Q: Let's begin with the two sequences. The target is a Mut7-C RNAse domain-containing protein from Flavobacteriaceae, possibly just one domain of it.
Target sequence: MASATLNRRLRKFSESLFSKYKRSNKLPSTIIGVEHHEIQAVDHSGKYPKDLCTKLETELLKIAPLGEKGIDNYVGCCCEVRASNQLILLRLSIPISDLKFTRAIRPRTGQTIKRCQNCKQVFG
Starting binder, a 63-residue minibinder: SEEEEDLAERLVVPKAYRRLVRRLYRRALREPGSVSPADFADLRRAARRLVAFAAATGEEDDQ

This is the structural model for those sequences.
């Protein structure tokens, strides 16, 4: 479903992260790409965004406070949230259901990573 | 500027879309009340983020 261009950008992002962090414990565990029509974003798992859009914040707070343990991970810290927030901040009209995601992958190996329960609740 | 360089690696925002956002934001500034307060805040946020994106890609002179 996600475009070939977005997947290519995700692979480049993976290479960039690997180059920056190599084998350090700072290498993010997961990365993803997201697109809506002509705009695209890639991002990694990490701290929840400080500039989180209201649309995502509303859904995430149904689970637990930001940065606290939710169903099976810390709320707001997954790559899906971080990547989709970047797009929604540029086009707030995007319904969450209209976002097109690549597979979530580990940067080092390309291994597909299963969507966590917090993100299943928000994104399906 | 490292955060700005990271934006260039993370986002794809075509020039046409950037111009549209800038035009809408400038119109909202000139015509208070033409958009809701929530829509204005969103537009301001998008415009500011796109300024950072343009800086990260080296396109500041095209503002």
Which part of the target does the binder sit against, and how?

A: Every structure and every binding outcome discussed here is computed, not measured. In the model, the binder covers a patch built from target helices (including Arg9, Phe13, Ser16, Lys20, Arg82, Gln86, Leu89 and Leu90), a strand running from Ile39 to His44, and loops holding Glu38, Asp51, Leu52, Cys53, Arg91 and Leu92. The patch mixes greasy leucines with charges of both signs. The binder meets it with three helices and the loop after the first. Its Arg10 reaches the strand, its Val12 pairs with the target's Gln40 backbone to backbone, its Tyr17 lies by Ile39 and Leu90, and its third helix covers Leu89, Leu90 and Asp51.

Q: The first step is Arg10Leu, near the end of the binder's first helix. If that were the only difference from the working design, would predicted binding remain the same?

A: No, it would decrease sharply, so the working design is unchanged. Arg10 packs on the target's Phe13 and Val42, forms a salt bridge with Asp43 and a hydrogen bond to His44, and pairs with Val42 through the backbone. With leucine, the model finds no placement it can trust, so there are no new contacts to read. A likely reason is charge: leucine can pack, but it cannot answer Asp43.

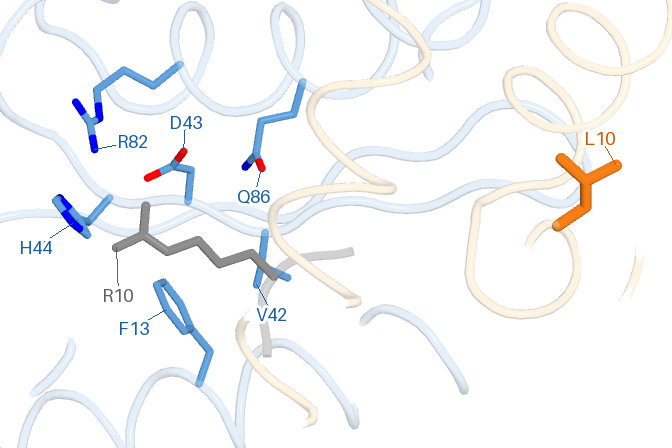
Arg10Leu laid onto the earlier design's pose, with the old side chain in gray, the new one in orange, and the target's Phe13, Val42, Asp43, His44, Arg82 and Gln86 in blue. Throughout, dashed lines are the polar contacts of just the one model drawn; the discussion ignores those that don't recur across predictions.

Q: The next step is Leu7Lys, also on the first helix. Is this binder predicted to be worse than the working design?

A: Yes, it is predicted to bind worse, and the substitution is dropped. Leu7 only grazes the target's Gln86. Lys7 gains a salt bridge with the target's Asp51, which looks like progress, but the binder's Glu9 loses its hydrogen bond to Ser16. Asp51 already has a partner in the binder's Arg49, so the extra charge may add little. The contacts alone don't settle the matter.

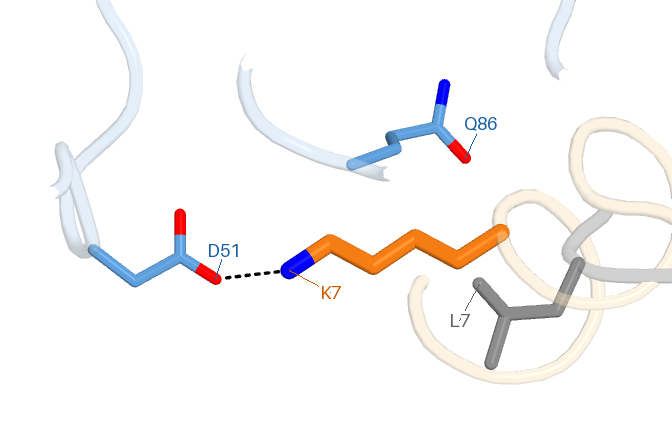
Close-up of Leu7Lys with the target's Asp51 and Gln86.

Q: Now Arg49Lys, on the third helix. Does it undermine what the working design already does well against the target, as far as the predictions go?

A: No, it builds on it: predicted binding improves, and Lys49 is carried forward. Arg49 had a salt bridge with the target's Asp51 and packed on Leu89 and Leu90. Lys49 gives up the salt bridge and packs on Gln86 and Leu90 instead. The binder's Arg45 takes over the salt bridge with Asp51, while its Leu11 loses contact with Leu90. Perhaps the swap costs little because Asp51's charge is still answered.

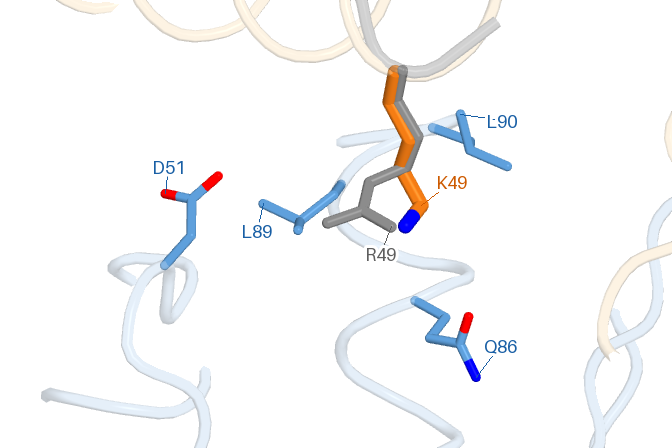
Close-up of Arg49Lys with the target's Asp51, Gln86, Leu89 and Leu90.

Q: Back to the first helix, with Arg10Phe. Does this substitution tend to improve or spoil predicted binding?

A: It tends to spoil it, and badly, so Arg10 stays. The arginine is still doing its several jobs at the target's Phe13, Val42, Asp43 and His44. The phenylalanine variant has no dependable modelled position on the target. Phenylalanine is large and could in principle pack, but like leucine it has no charge for Asp43, which may be what matters.

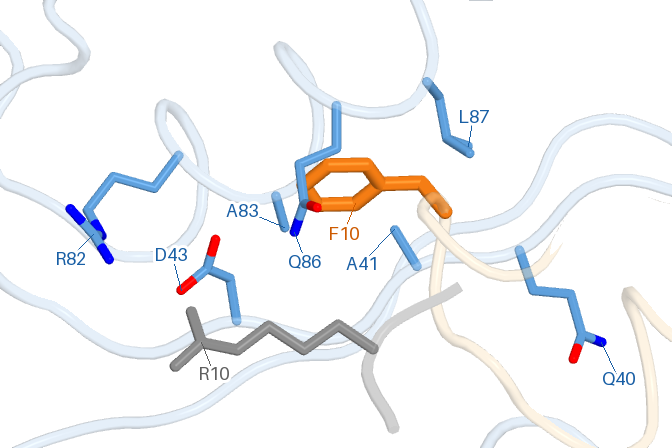
Arg10Phe laid onto the earlier design's pose, with the target's Gln40, Ala41, Asp43, Arg82, Ala83, Gln86 and Leu87.

Q: The next step is Val21Ala, on the second helix. How is this variant predicted to bind compared with the working design?

A: It is predicted to bind much more weakly, and valine is kept. Val21 makes only slight contact with the target's Leu90, and the alanine variant yields no pose worth reading. Alanine is smaller and offers less greasy surface, but so light a contact doesn't explain so large a drop.

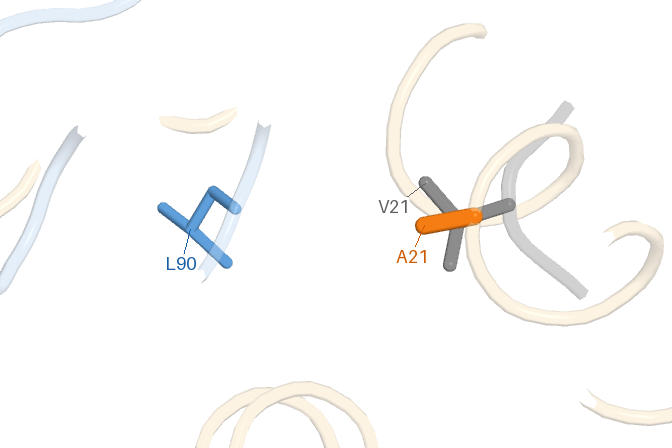
Close-up of Val21Ala with the target's Leu90.

Q: Then Val12Ser, in the loop after the first helix. If this were the only change to the working design, would predicted binding hold steady?

A: No, it would fall a long way, and the substitution is not kept. Val12 packs on the target's Arg9 and Gln40 and shares a backbone-to-backbone hydrogen bond with Gln40. Ser12 keeps that bond and still touches Gln40, but loses Arg9. The salt bridge between the binder's Arg45 and the target's Asp51 disappears too. Serine is smaller and more polar than valine, which probably weakens the packing here.

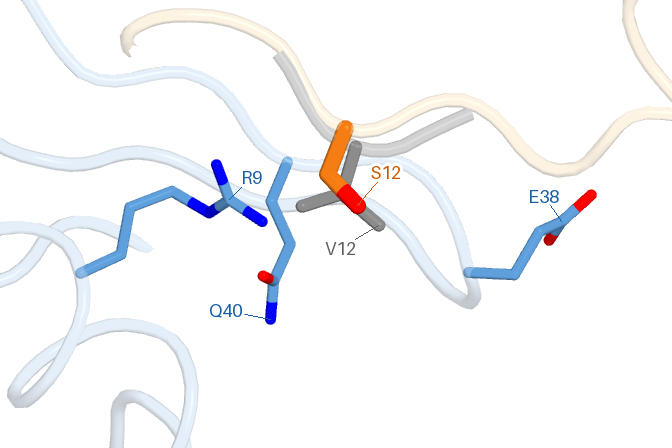
Close-up of Val12Ser with the target's Arg9, Glu38 and Gln40.

Q: One residue along the same loop comes Val13Arg. Is the result predicted to be a worse binder than the working design?

A: Yes, much worse, and Val13 remains. The valine lightly touches the target's Ile39 and Leu90. The model cannot place the arginine variant reliably, so its contacts are unknown. A long, charged side chain is a plausible misfit beside two greasy residues.

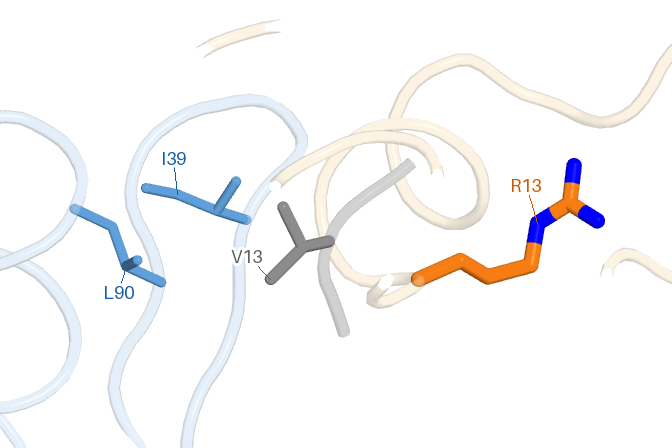
Val13Arg laid onto the earlier design's pose, with the target's Ile39 and Leu90.

Q: The following step returns to the third helix with Lys49Ile. Does it undermine the working design's predicted hold on the target?

A: No, it strengthens it. Predicted binding improves, and Ile49 joins the working design. Lys49 packed on the target's Gln86 and Leu90, whereas Ile49 packs on Leu89 and Leu90. Elsewhere, the binder's Arg10 trades its hydrogen bond to His44 for one to Gln86 and no longer sits close to the like-charged Arg82. An uncharged, greasy side chain probably suits the two leucines better than lysine does.

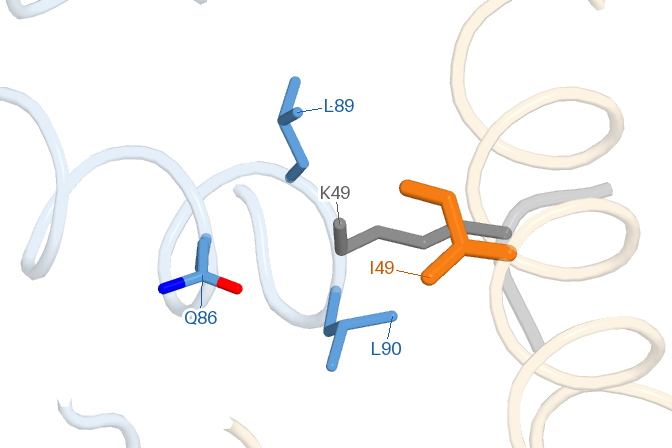
Close-up of Lys49Ile with the target's Gln86, Leu89 and Leu90.

Q: Val12 comes up again, this time as Val12Leu. Would this tend to improve or spoil binding in the predictions?

A: It tends to spoil it, by a large margin, so valine stays. Val12 has the same contacts as before, with the target's Arg9 and Gln40. Leucine is just as greasy, yet the model gives no trustworthy pose for it. Since smaller, polar serine also fares badly, the spot may be sensitive to size as well as polarity.

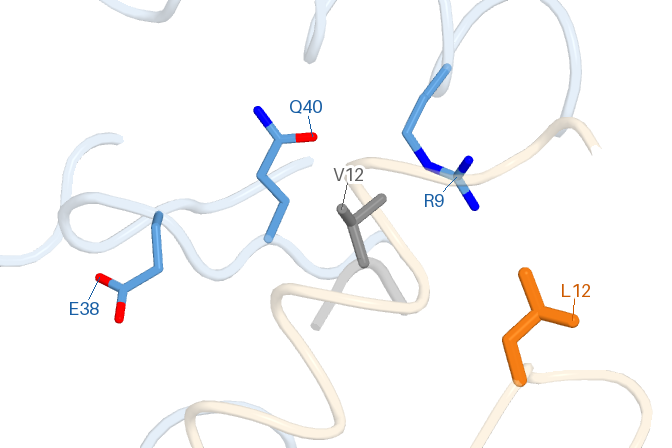
Val12Leu laid onto the earlier design's pose, with the target's Arg9, Glu38 and Gln40.

Q: Next is Phe53Tyr, towards the end of the third helix. How does the variant compare with the working design in predicted binding?

A: It is predicted to bind about as well, and the working design keeps its phenylalanine. Neither Phe53 nor Tyr53 has a steady contact with the target. The one difference at the interface is that the binder's Leu11 now packs on Leu90. Adding a hydroxyl group to a ring that doesn't meet the target would be expected to matter little.

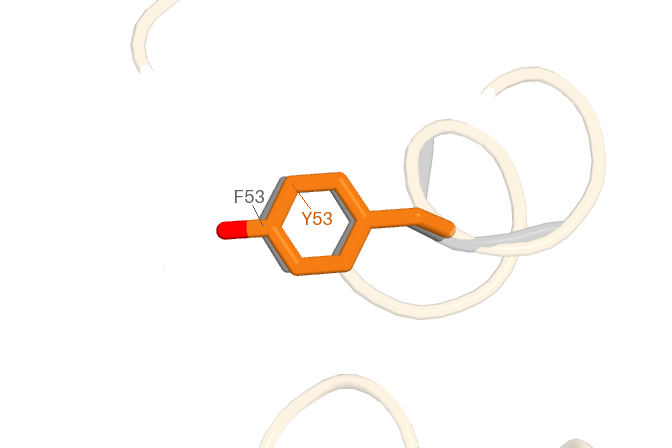
Close-up of Phe53Tyr, where no target residue is near enough to be drawn.

Q: The loop again, with Pro14Gln. Taken as the only difference from the working design, would it leave predicted binding unchanged?

A: No, binding would drop steeply, and Pro14 is retained. Proline packs on the target's Glu38. With glutamine, the predicted complex is too uncertain to show what replaces that contact. Glutamine is polar and proline is not, which may count against it, though one contact is thin evidence for so large an effect.

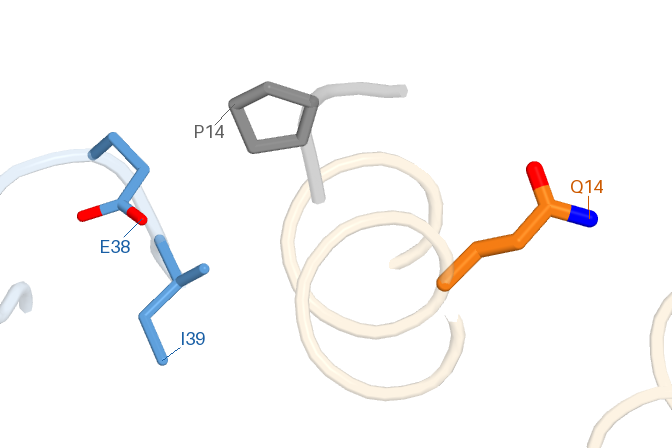
Pro14Gln laid onto the earlier design's pose, with the target's Glu38 and Ile39.

Q: Leu50Arg follows, on the third helix. Is the variant a worse binder than the working design, according to the predictions?

A: Yes, far worse, so the leucine stays. Leu50 packs on the target's Leu90, one greasy side chain against another. The arginine variant has no modelled pose firm enough to interpret. Putting a charge where leucine met leucine is the likely problem.

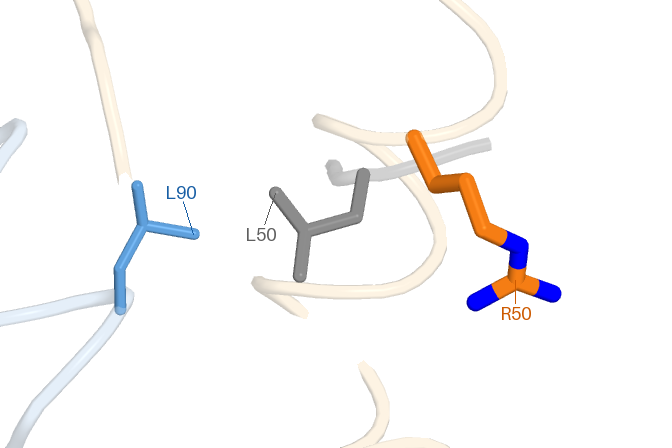
Leu50Arg laid onto the earlier design's pose, with the target's Leu90.

Q: Now Leu11Tyr, at the start of the loop. Does this undermine what the working design is predicted to do well?

A: Yes, severely, and it is not adopted. Leu11 packs on the target's Ala41 and Gln86, and its backbone makes a hydrogen bond to Arg9. Once tyrosine is there, the model no longer settles on a clear arrangement. Tyrosine's larger, aromatic side chain may simply be too big for this place.

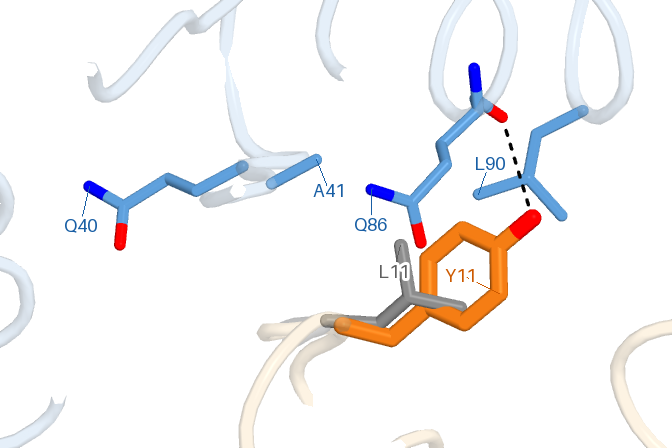
Close-up of Leu11Tyr with the target's Gln40, Ala41, Gln86 and Leu90.

Q: On the third helix, the next step is Arg45Met. Is it predicted to help or harm binding?

A: It harms it greatly, so Arg45 is kept. The arginine packs on the target's Asp51 and Leu89 and forms a salt bridge with Asp51. Met45 still packs on Leu89, but both contacts with Asp51 are gone. The binder's Leu11 picks up Leu90, which evidently doesn't make up for it. Methionine has no charge to offer Asp51, and that is the most likely cause.

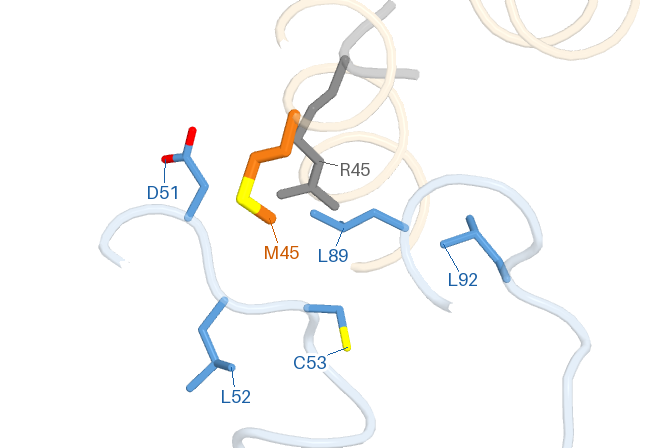
Close-up of Arg45Met with the target's Asp51, Leu52, Cys53, Leu89 and Leu92.

Q: Position 10 returns with Arg10Ile. How would this variant bind, in prediction, beside the working design?

A: Much more weakly, and arginine holds its place. In the current model Arg10 packs on the target's Phe13, makes a hydrogen bond to Gln86 and pairs with Val42 through the backbone. The isoleucine variant gives no usable pose. Leucine, phenylalanine and isoleucine differ in shape, but all lack arginine's charge and polarity, so that shared loss is the simplest explanation.

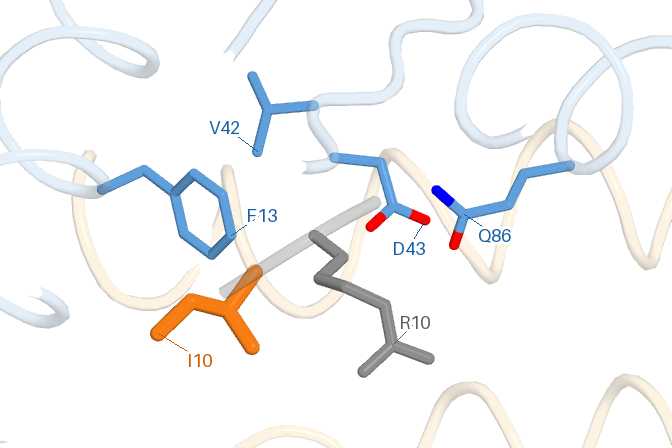
Arg10Ile laid onto the earlier design's pose, with the target's Phe13, Val42, Asp43 and Gln86.

Q: Then Leu11Phe. If only this residue differed from the working design, would predicted binding be the same?

A: No, it would be much weaker, and Leu11 stays. The leucine's contacts with the target's Arg9, Ala41 and Gln86 are as they were, and the phenylalanine variant cannot be placed with any assurance. Tyrosine failed here as well, so the hydroxyl group is not needed to explain the loss. The bulk of an aromatic ring may be enough.

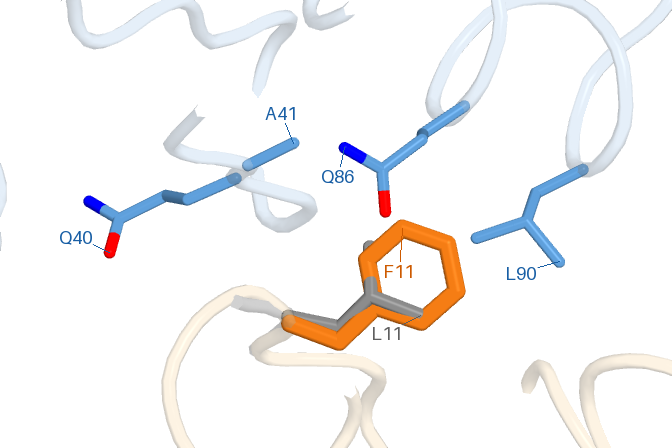
Close-up of Leu11Phe with the target's Gln40, Ala41, Gln86 and Leu90.

Q: The next step is Tyr17Arg, on the second helix. Is this predicted to be a worse binder than the working design?

A: No, it is predicted to bind better, and Arg17 is carried forward. Tyr17 packed on the target's Ile39, Leu90 and Arg91, and its side chain made a hydrogen bond to the backbone of Leu90. Arg17 keeps that bond and adds a salt bridge with Glu38, but gives up the packing and sits near the like-charged Arg91. Elsewhere, the binder's Glu3 gains a salt bridge with Arg82 and its Glu9 packs on Phe13. Leu11 moves onto Leu90, leaving Arg9, Ala41 and Gln86. The new charge pairing with Glu38 probably helps, though the other shifts may contribute.

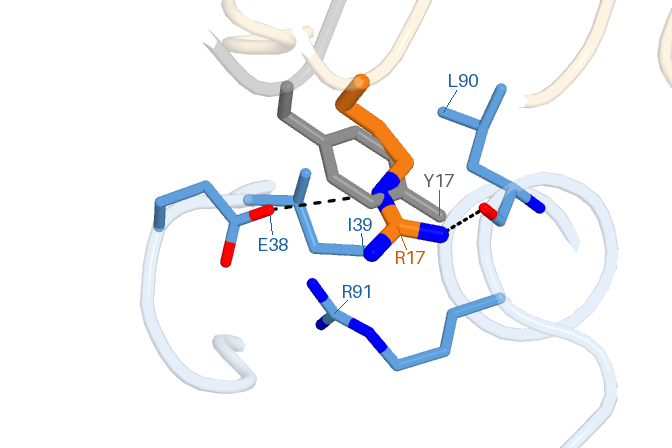
Close-up of Tyr17Arg with the target's Glu38, Ile39, Leu90 and Arg91.

Q: And Pro14Ser, back in the loop? Does it undermine the working design in the predictions?

A: Yes, heavily, so Pro14 stays. It still packs on the target's Glu38, and the serine variant offers no pose that can be relied on. Serine and glutamine are both polar, and both do badly where proline does well, but the single contact doesn't fully account for it.

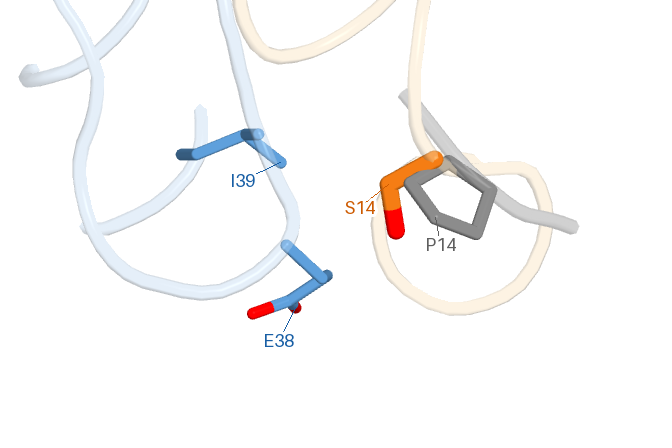
Pro14Ser laid onto the earlier design's pose, with the target's Glu38 and Ile39.

Q: Where does that leave the best design?

A: It is the starting binder with two positions changed: Arg49 became lysine and then isoleucine, and Tyr17 became arginine. It is predicted to bind far better than the start, with a confidently modelled interface.
Final design: SEEEEDLAERLVVPKARRRLVRRLYRRALREPGSVSPADFADLRRAARILVAFAAATGEEDDQ

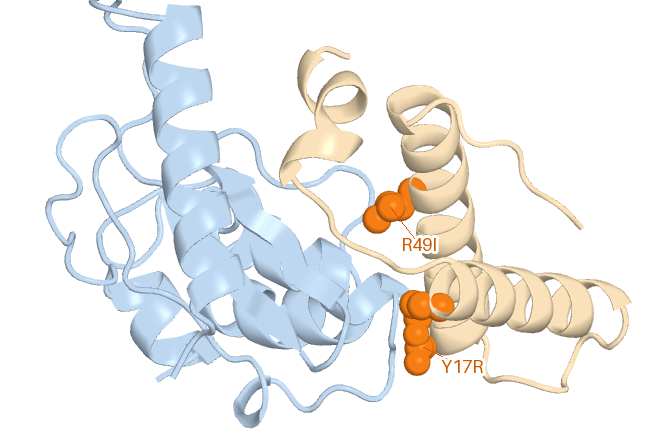
The whole final complex, with the target in pale blue, the binder in pale orange, and the side chains that differ from the start as orange spheres.

Q: So what does this target want from a binder?

A: The predictions favor a binder that matches charge at the edges of the patch and stays greasy over its leucines. At position 10 they favor arginine, which meets the target's Phe13, Val42 and Asp43; three greasy replacements all fail. Arginine is also favored at 45, beside Asp51 and Leu89, and at 17, where it can pair with Glu38 and still reach the backbone of Leu90.

The loop wants compact, greasy residues: leucine at 11, not an aromatic ring; valine at 12, neither serine nor leucine; valine at 13, not arginine; and proline at 14, not a polar side chain. On the helices, leucine at 50 and valine at 21 serve Leu90, and isoleucine at 49 suits the ground around Gln86 and Leu89 better than lysine, which itself did better than arginine. Leucine is preferred to lysine at 7, though the reason is less clear. Position 53 seems indifferent between phenylalanine and tyrosine.

What to avoid, then, is a charge set against Leu90 from position 13 or 50, the loss of arginine at 10 or 45, and extra bulk at 11 or 12. A new salt bridge is no guarantee either: Lys7 gained one with Asp51 and was still predicted to bind worse.